Client: The target is a bacterial toxin-antitoxin system protein.

Target sequence: MKKDFQAWHKKKEQVNDVEKRPFFHEREIWFCHLGANVGFEQDGVGEDFQRPIVIIRKFNNDICWVIPLSKTKKRNKYYFAFQFDAITTSVAILSQIRLLDAQRLSRRIGEMNKEEFRGLINKIKALLP

Starting minibinder: GEAEAEERARKAAELLVWQALEENGGDVDLAQRRLMADLRKNGISERIQNAVRRRFARVRASQ

Predicted starting complex, target first:
């Protein structure tokens, strides 16, 4: 699987140089610079290596846990489908949960409603032994 | 109101365009053709279609 790690490394340095972090909250959906990662780990798409994520836990103004979103057709205990808006569906890939620094957050595009978010969190909890 | 509808269309377009690019391996022309065809087929508002066109234009400008 070919990935442009060199282009990502240049972008990652730029991301790391961002001094101001946006304000963010749990349940929000953001584009983030996810980068080029290893193997089947989820990547960002395009020249800016971006992918939408949902913020599931905010620890402080710097660090959060997120789950990447995709338009996958897979449906099992590792996937949570939800309506982003009236016309757009998205799927949270629970097995791809990861830590992010807020410097990676690019642009807020939405928010998961409280009922859907509760369902998402319950599904995450069910994956823990 | 009008401002809220435009903002919702902008946000929807951002996700729709990103999903189309993901589905089509980053091929901007193919992604736009397929997405626009789907939006027309499903009777999606002109406001959203225009927001999608503007978003693809910005994607091309950033290349």
């Amino acid at each position: 699987m070919k990935k442009d790690f060199q282009a990502w490394h240049k972008k990652k340095e730029q991301v790391n140089d961002v001094e101001k972090r946006p304000f963010f909250h749990e349940r929000e959906i953001w584009f983030c610079h996810l980068g080029a990662n290893v193997g089947f780990e989820q990547d960002g798409v395009g020249e800016d290596f971006q992918r939408p994520i949902v913020i599931i836990r905010k620890f402080n103004n710097d660090i959060c846990w997120v789950i990447p979103l995709s338009k996958t057709k897979k449906r099992n205990k590792y996937y949570f489908a939800f309506q982003f808006d009236a016309i757009t569906t998205s799927v949270a890939i629970l097995s791809q949960i990861r830590l992010l620094d807020a410097q990676r957050l690019s642009r807020r595009i939405g928010e998961m409603n409280k009922e859907e978010f509760r369902g998402l969190i319950n599904k995450i909890k069910a994956l823990l032994p | 109101g009008e401002a809220e509808a435009e903002e919702r269309a902008r946000k929807a377009a951002e996700l729709l365009v990103w999903q189309a690019l993901e589905e089509n391996g980053g091929d901007v022309d193919l992604a736009q053709r397929r997405l626009m065809a789907d939006l027309r087929k499903n009777g999606i508002s002109e406001r959203i279609q225009n927001a999608v066109r503007r978003r693809f234009a910005r994607v091309r400008a950033s290349q």

All structures and binding outcomes here come from computed models of the complex, not from measurements.

In the first trial, might the binder with K11M, A12I and W18M be expected to bind more poorly?

Consultant: Yes, poorer binding is expected. W18, on the binder's first helix, rests against target F31, V45, R51 and P52 and hydrogen-bonds to the Q50 backbone. The variant cannot be placed reliably. Losing that broad ring is a plausible cause, though the other substitutions may contribute.

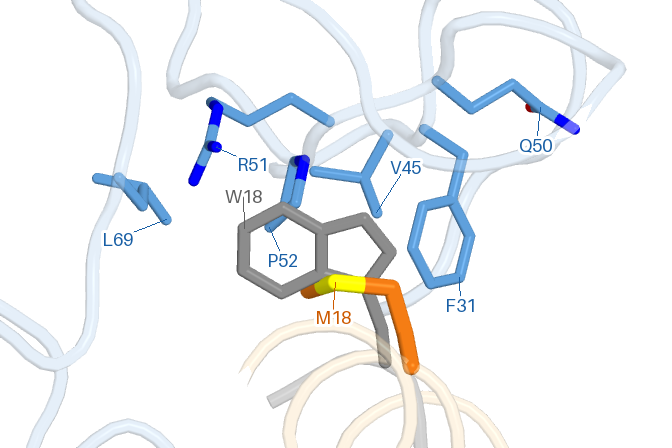
W18M beside target F31, V45, Q50, R51 and P52, with the old side chain gray, the new one orange and target residues blue. Only one of the repeated predictions is pictured each time, with dashes for its possible hydrogen bonds; the discussion ignores those that don't recur across predictions.

Client: Do E14F and L16F leave the target bound more firmly than the baseline, our best design so far?

Consultant: No, less firmly, by prediction. In the first helix, E14 forms a salt bridge with target R107, while L16 grazes target I87 and T88. Phenylalanine cannot replace that charge pairing, which may be why no dependable binding arrangement emerges.

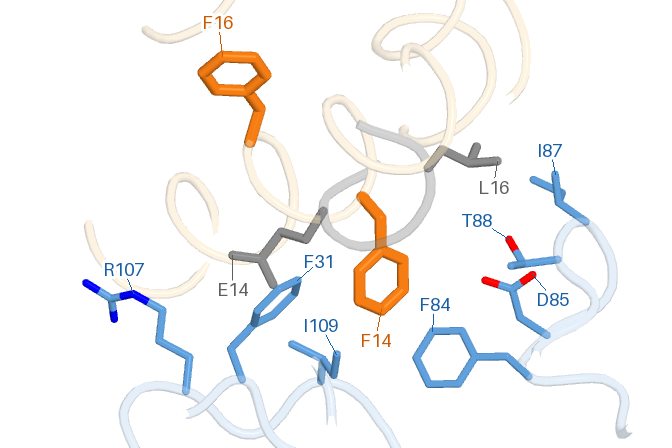
E14F and L16F near target I87, T88, R107 and I109.

Client: Up, down or flat: how do A12K and L15R affect binding?

Consultant: Down, in the prediction. Binder L15 nestles among target P52, F84, T88 and I109, with binder A12 at the patch's edge. The variant's placement is uncertain, but long, charged side chains probably suit this largely nonpolar surface poorly.

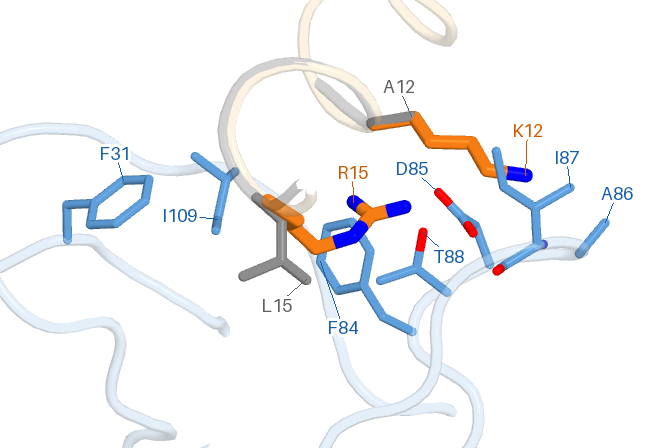
L15R and A12K overlaid on the baseline pose, near target F84, D85, T88 and I109.

Client: Assess whether W18F with Q19D damages binding.

Consultant: It doesn't; predicted binding improves, and this becomes the baseline. F18 keeps the ring contacts with target F31, V45, R51 and P52, and binder E14 gains contact with F31. Hydrogen bonds to the target backbone at Q50 and T89 disappear. D19 puts a negative charge beside target K71, which may compensate, but neither substitution is tested alone.

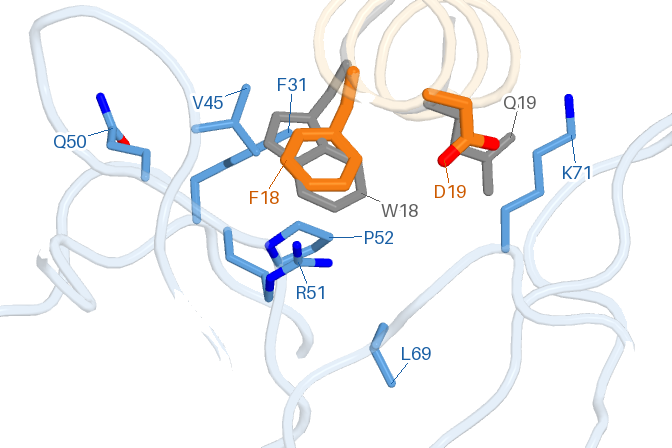
W18F and Q19D near target F31, V45, R51, P52 and K71.

Client: Might the E22F, I48V variant bind more poorly?

Consultant: Yes, much poorer binding is expected. Binder E22 pairs with target R51, and I48, on the third helix, touches target I87. Removing the charge and shortening the isoleucine could weaken both contacts, though the model offers no trustworthy view of the replacements.

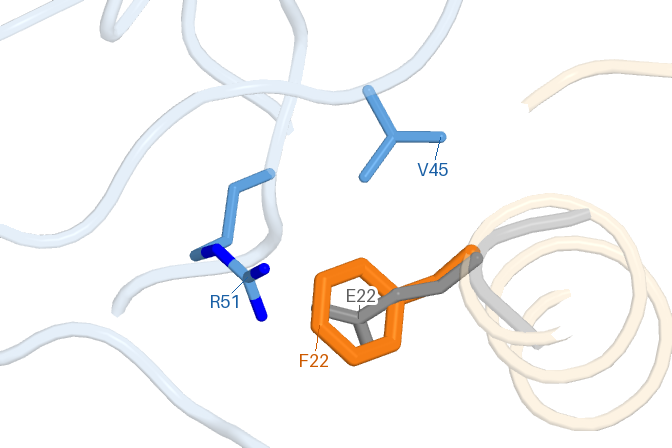
E22F overlaid on the baseline pose, beside target V45 and R51.

Client: I'm curious whether R10L, L15K and F18N give a firmer hold than the baseline.

Consultant: No, a far weaker one is predicted, with no settled placement. Binder R10 only brushes target I109, but L15 and F18 cover the target's nonpolar patch around F31, P52 and F84. Making both polar probably sacrifices that packing.

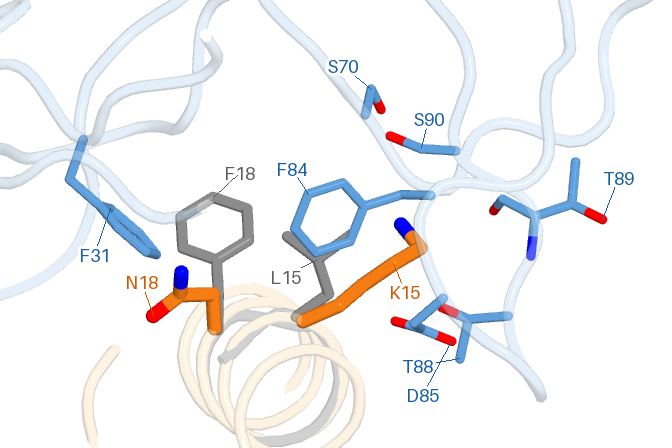
F18N and L15K overlaid on the baseline pose, near target F31, F84 and T88.

Client: Up, down or flat for K11F, L15D and F18H?

Consultant: Sharply down, the prediction says, and the binder's position is unresolved. Aspartate would bring a charge, costly to bury, to where L15 meets target P52 and F84. Histidine offers a smaller, more polar ring than F18. Any benefit from phenylalanine at 11 is insufficient.

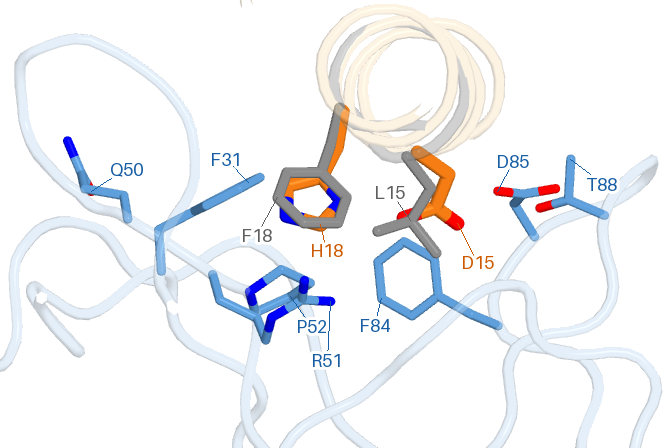
L15D and F18H overlaid on the baseline pose, near target F31, P52 and F84.

Client: Assess whether A12L, E14N and L15I damage binding.

Consultant: They do; modelled binding suffers badly, leaving no credible fit. Asparagine lacks the charge that pairs E14 with target R107. Isoleucine stays nonpolar but branches nearer the backbone than L15, so it may fit target P52 and F84 less well. The effect of A12L cannot be separated out.

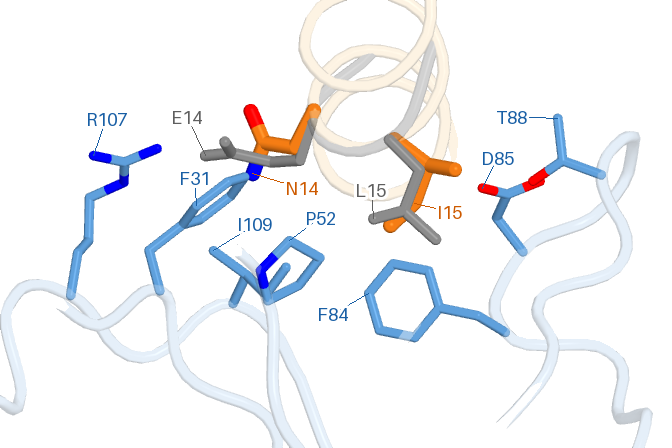
L15I and E14N overlaid on the baseline pose, near target P52, F84 and R107.

Client: Should we expect poorer binding from A12H, L16N and F18Q?

Consultant: Yes, far poorer binding is expected. Binder A12 and L16 only skim target I87, whereas F18 packs broadly around target F31 and P52. Losing the ring seems the likeliest cause, although the new contacts cannot be established.

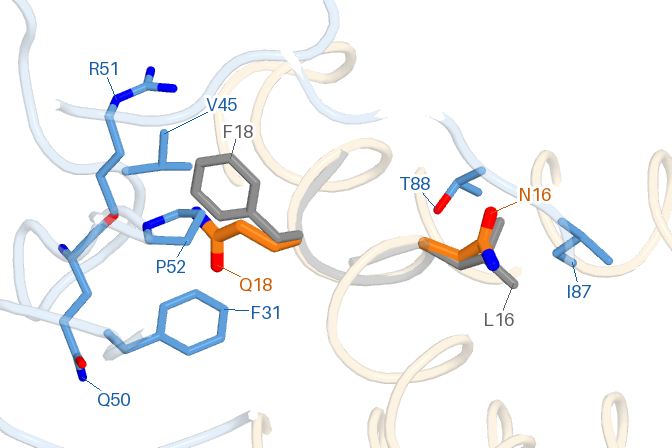
F18Q and L16N overlaid on the baseline pose, near target F31, P52, I87 and T88.

Client: Is the target held more firmly with L16V, E23D and R55D?

Consultant: No, less firmly in the model, with no clear docking arrangement. R55D, on the third helix, should remove a repulsion from target R107. However, shortening E23 may strain its salt bridge with target K71, and valine and aspartate both favor helices less than the residues they replace.

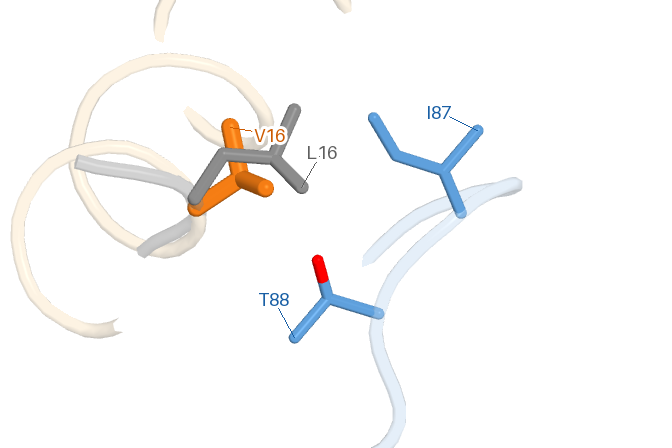
L16V beside target I87 and T88.

Client: Up, down or flat with E22Y, E23Y and R55E?

Consultant: Far down, as computed. Binder E22 and E23 form salt bridges with target R51 and K71 respectively, which neutral tyrosines cannot preserve. The variant's placement is unreliable, but those losses plausibly outweigh any relief from reversing the charge near target R107.

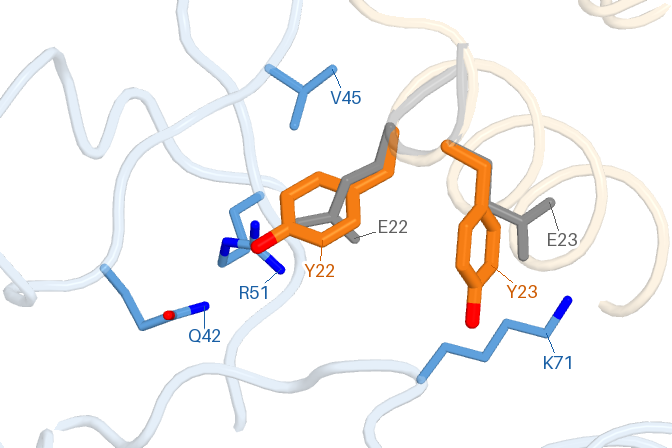
E22Y and E23Y overlaid on the baseline pose, near target V45, R51 and K71.

Client: Assess whether L15N, F18L and R55K harm binding.

Consultant: They do; predicted binding suffers greatly, and no convincing complex forms. R55K keeps its charge, so suspicion falls on the pair flanking target P52: position 15 turns polar, and position 18 loses its flat ring.

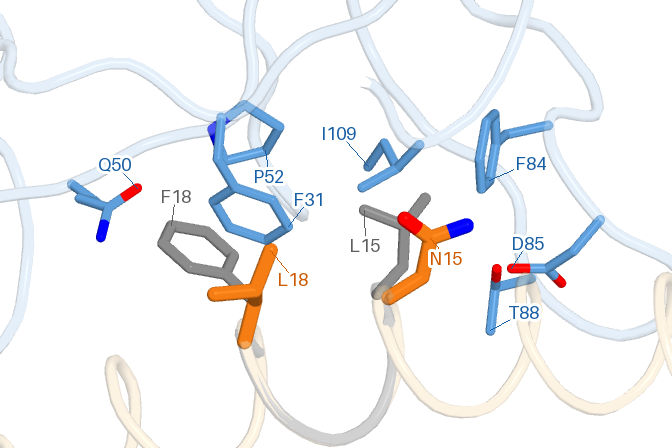
F18L and L15N overlaid on the baseline pose, near target F31, P52 and F84.

Client: Might E14D, D19E and E22M weaken binding?

Consultant: Yes, much weaker binding is expected, with the geometry left in doubt. E22M removes the charge facing target R51. The others keep their charges but alter their reach toward target R107 and K71, which may matter because charge pairing depends on distance.

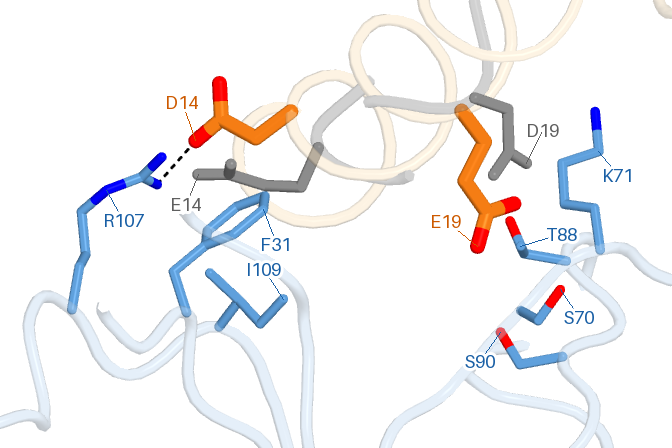
E14D and D19E near target F31, K71, R107 and I109.

Client: I'd appreciate your insight on whether A12L, F18W and N42R make binding firmer.

Consultant: Yes, firmer binding is predicted, and all three enter the baseline. L12 packs against target F84, D85 and I87, where alanine hardly reached. W18 regains its hydrogen bond to the target's Q50 backbone, and R42, on the second helix, adds one to the target's I87 backbone. Together these seem to outweigh lost contacts, including the salt bridge from binder E23 to target K71.

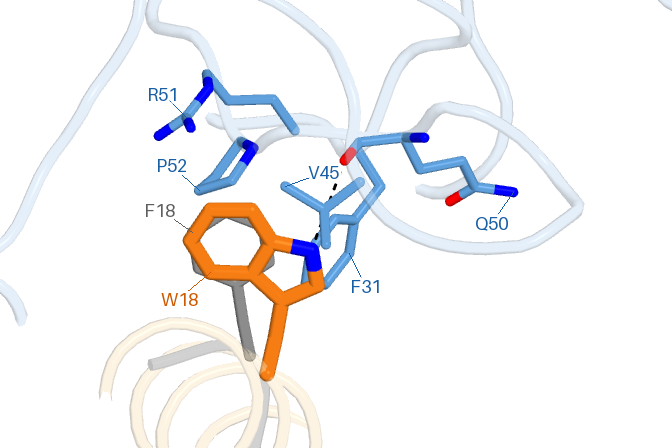
F18W beside target F31, V45, Q50, R51 and P52.

Client: Up, down or flat for E14W and L15I?

Consultant: Steeply down, by prediction. W14 lies against target F31, R107 and I109 but forfeits the salt bridge to R107. I15 keeps target F84 and I109 while losing P52. Added bulk apparently cannot make up for the lost charge pairing, the altered fit, or both.

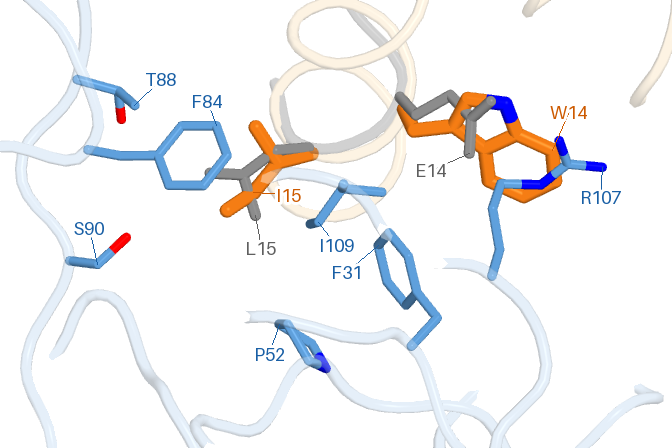
L15I and E14W near target F31, P52, F84, R107 and I109.

Client: Assess whether G1S, K11R and D19Y damage binding.

Consultant: They don't; modelled binding improves, making this the baseline. Where D19 touched only target K71, Y19 also reaches target S70, T88 and S90, hydrogen-bonding to S90. That is the likeliest source of the gain, though not isolated: binder S1 makes no lasting contact, and R11 repeats the lysine's contacts. Meanwhile, binder W18 loses its hydrogen bond.

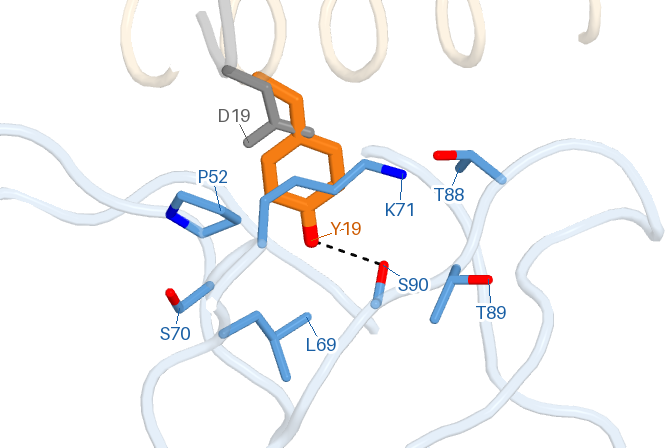
D19Y beside target S70, K71, T88 and S90.

Client: Might the R11K, L16V, Y19R variant bind more poorly?

Consultant: Yes, far poorer binding is expected, without a dependable fit. R11K restores a residue earlier baselines tolerate, so the others look more responsible. Arginine replaces the Y19 ring with a positive charge near target K71, and valine may fall short of target I87 and T88, which L16 reaches.

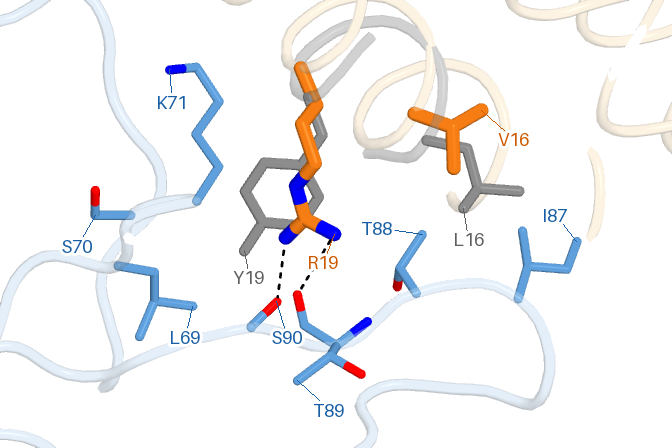
Y19R and L16V near target S70, K71, I87, T88 and S90.

Client: Do E14N, W18M and A51E hold the target more firmly than the baseline does?

Consultant: No, much less firmly in the prediction. N14 touches target F31 but loses the salt bridge to target R107. M18 retains target V45 and P52 while giving up F31 and R51. Binder position 51 makes no sustained contact either way, so the first two changes probably dominate.

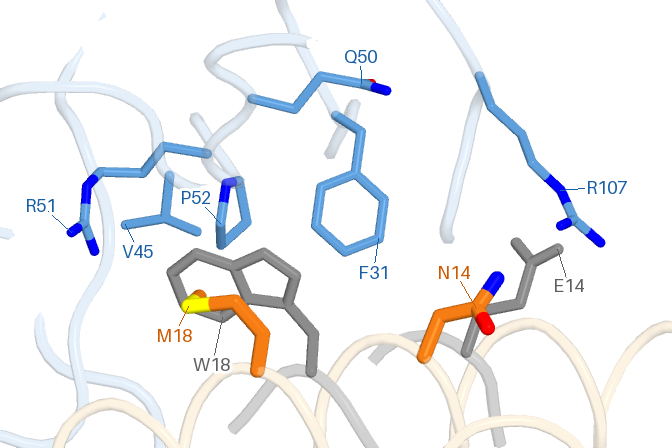
W18M and E14N near target F31, V45, R51, P52 and R107.

Client: Up, down or flat with L15M, E23W and I48V?

Consultant: Down by a wide margin, as modelled. M15 keeps leucine's partners, W23 touches target K73 as well as K71, and V48 loses only a faint contact with target I87. These contacts don't explain so large a drop.

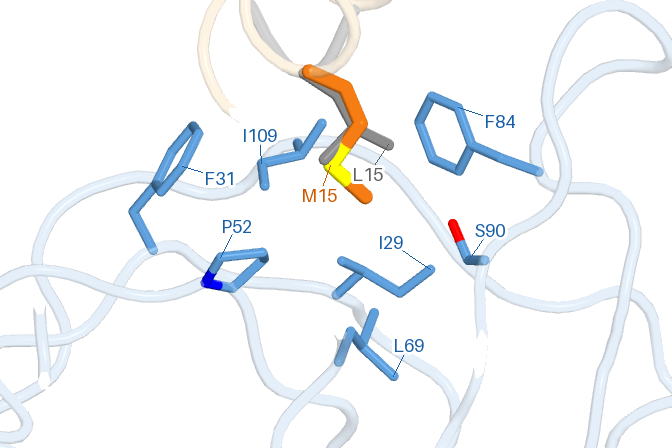
L15M beside target P52, F84 and I109.

Client: Which design is best overall?

Consultant: The one from trial 16, predicted to bind far better than the start, with a confidently modelled interface. It carries G1S, K11R, A12L, Q19Y and N42R.

Its sequence: SEAEAEERARRLAELLVWYALEENGGDVDLAQRRLMADLRKRGISERIQNAVRRRFARVRASQ

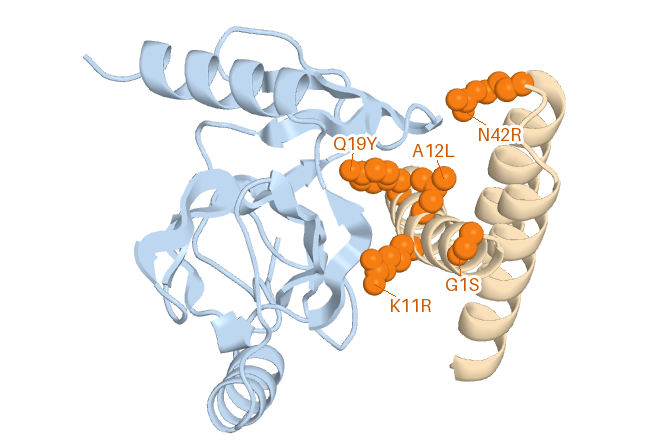
The final complex, with the target pale blue, the binder pale orange and side chains that differ from the start as orange spheres.

Client: What does this target want from a binder?

Consultant: The predictions favor a first helix with a nonpolar center and acidic flanks, though grouped substitutions make each preference an inference. The center is leucine at 15, against target P52, F84 and I109, and tryptophan or phenylalanine at 18, over target F31, V45, R51 and P52. The ring seems to matter more than its hydrogen bond. Glutamates at 14 and 22 pair with target R107 and R51.

Around these, the best design places leucines at 12 and 16 against target I87, tyrosine at 19 against target K71 and S90, and arginine at 42 beside the target's I87 backbone.

The predictions argue against polar or charged residues at 15, smaller polar or nonaromatic ones at 18, and replacing the glutamate at 14 or 22. Even mild changes such as L15I, L15M and L16V appear only in losing variants, so shape probably matters alongside hydrophobicity.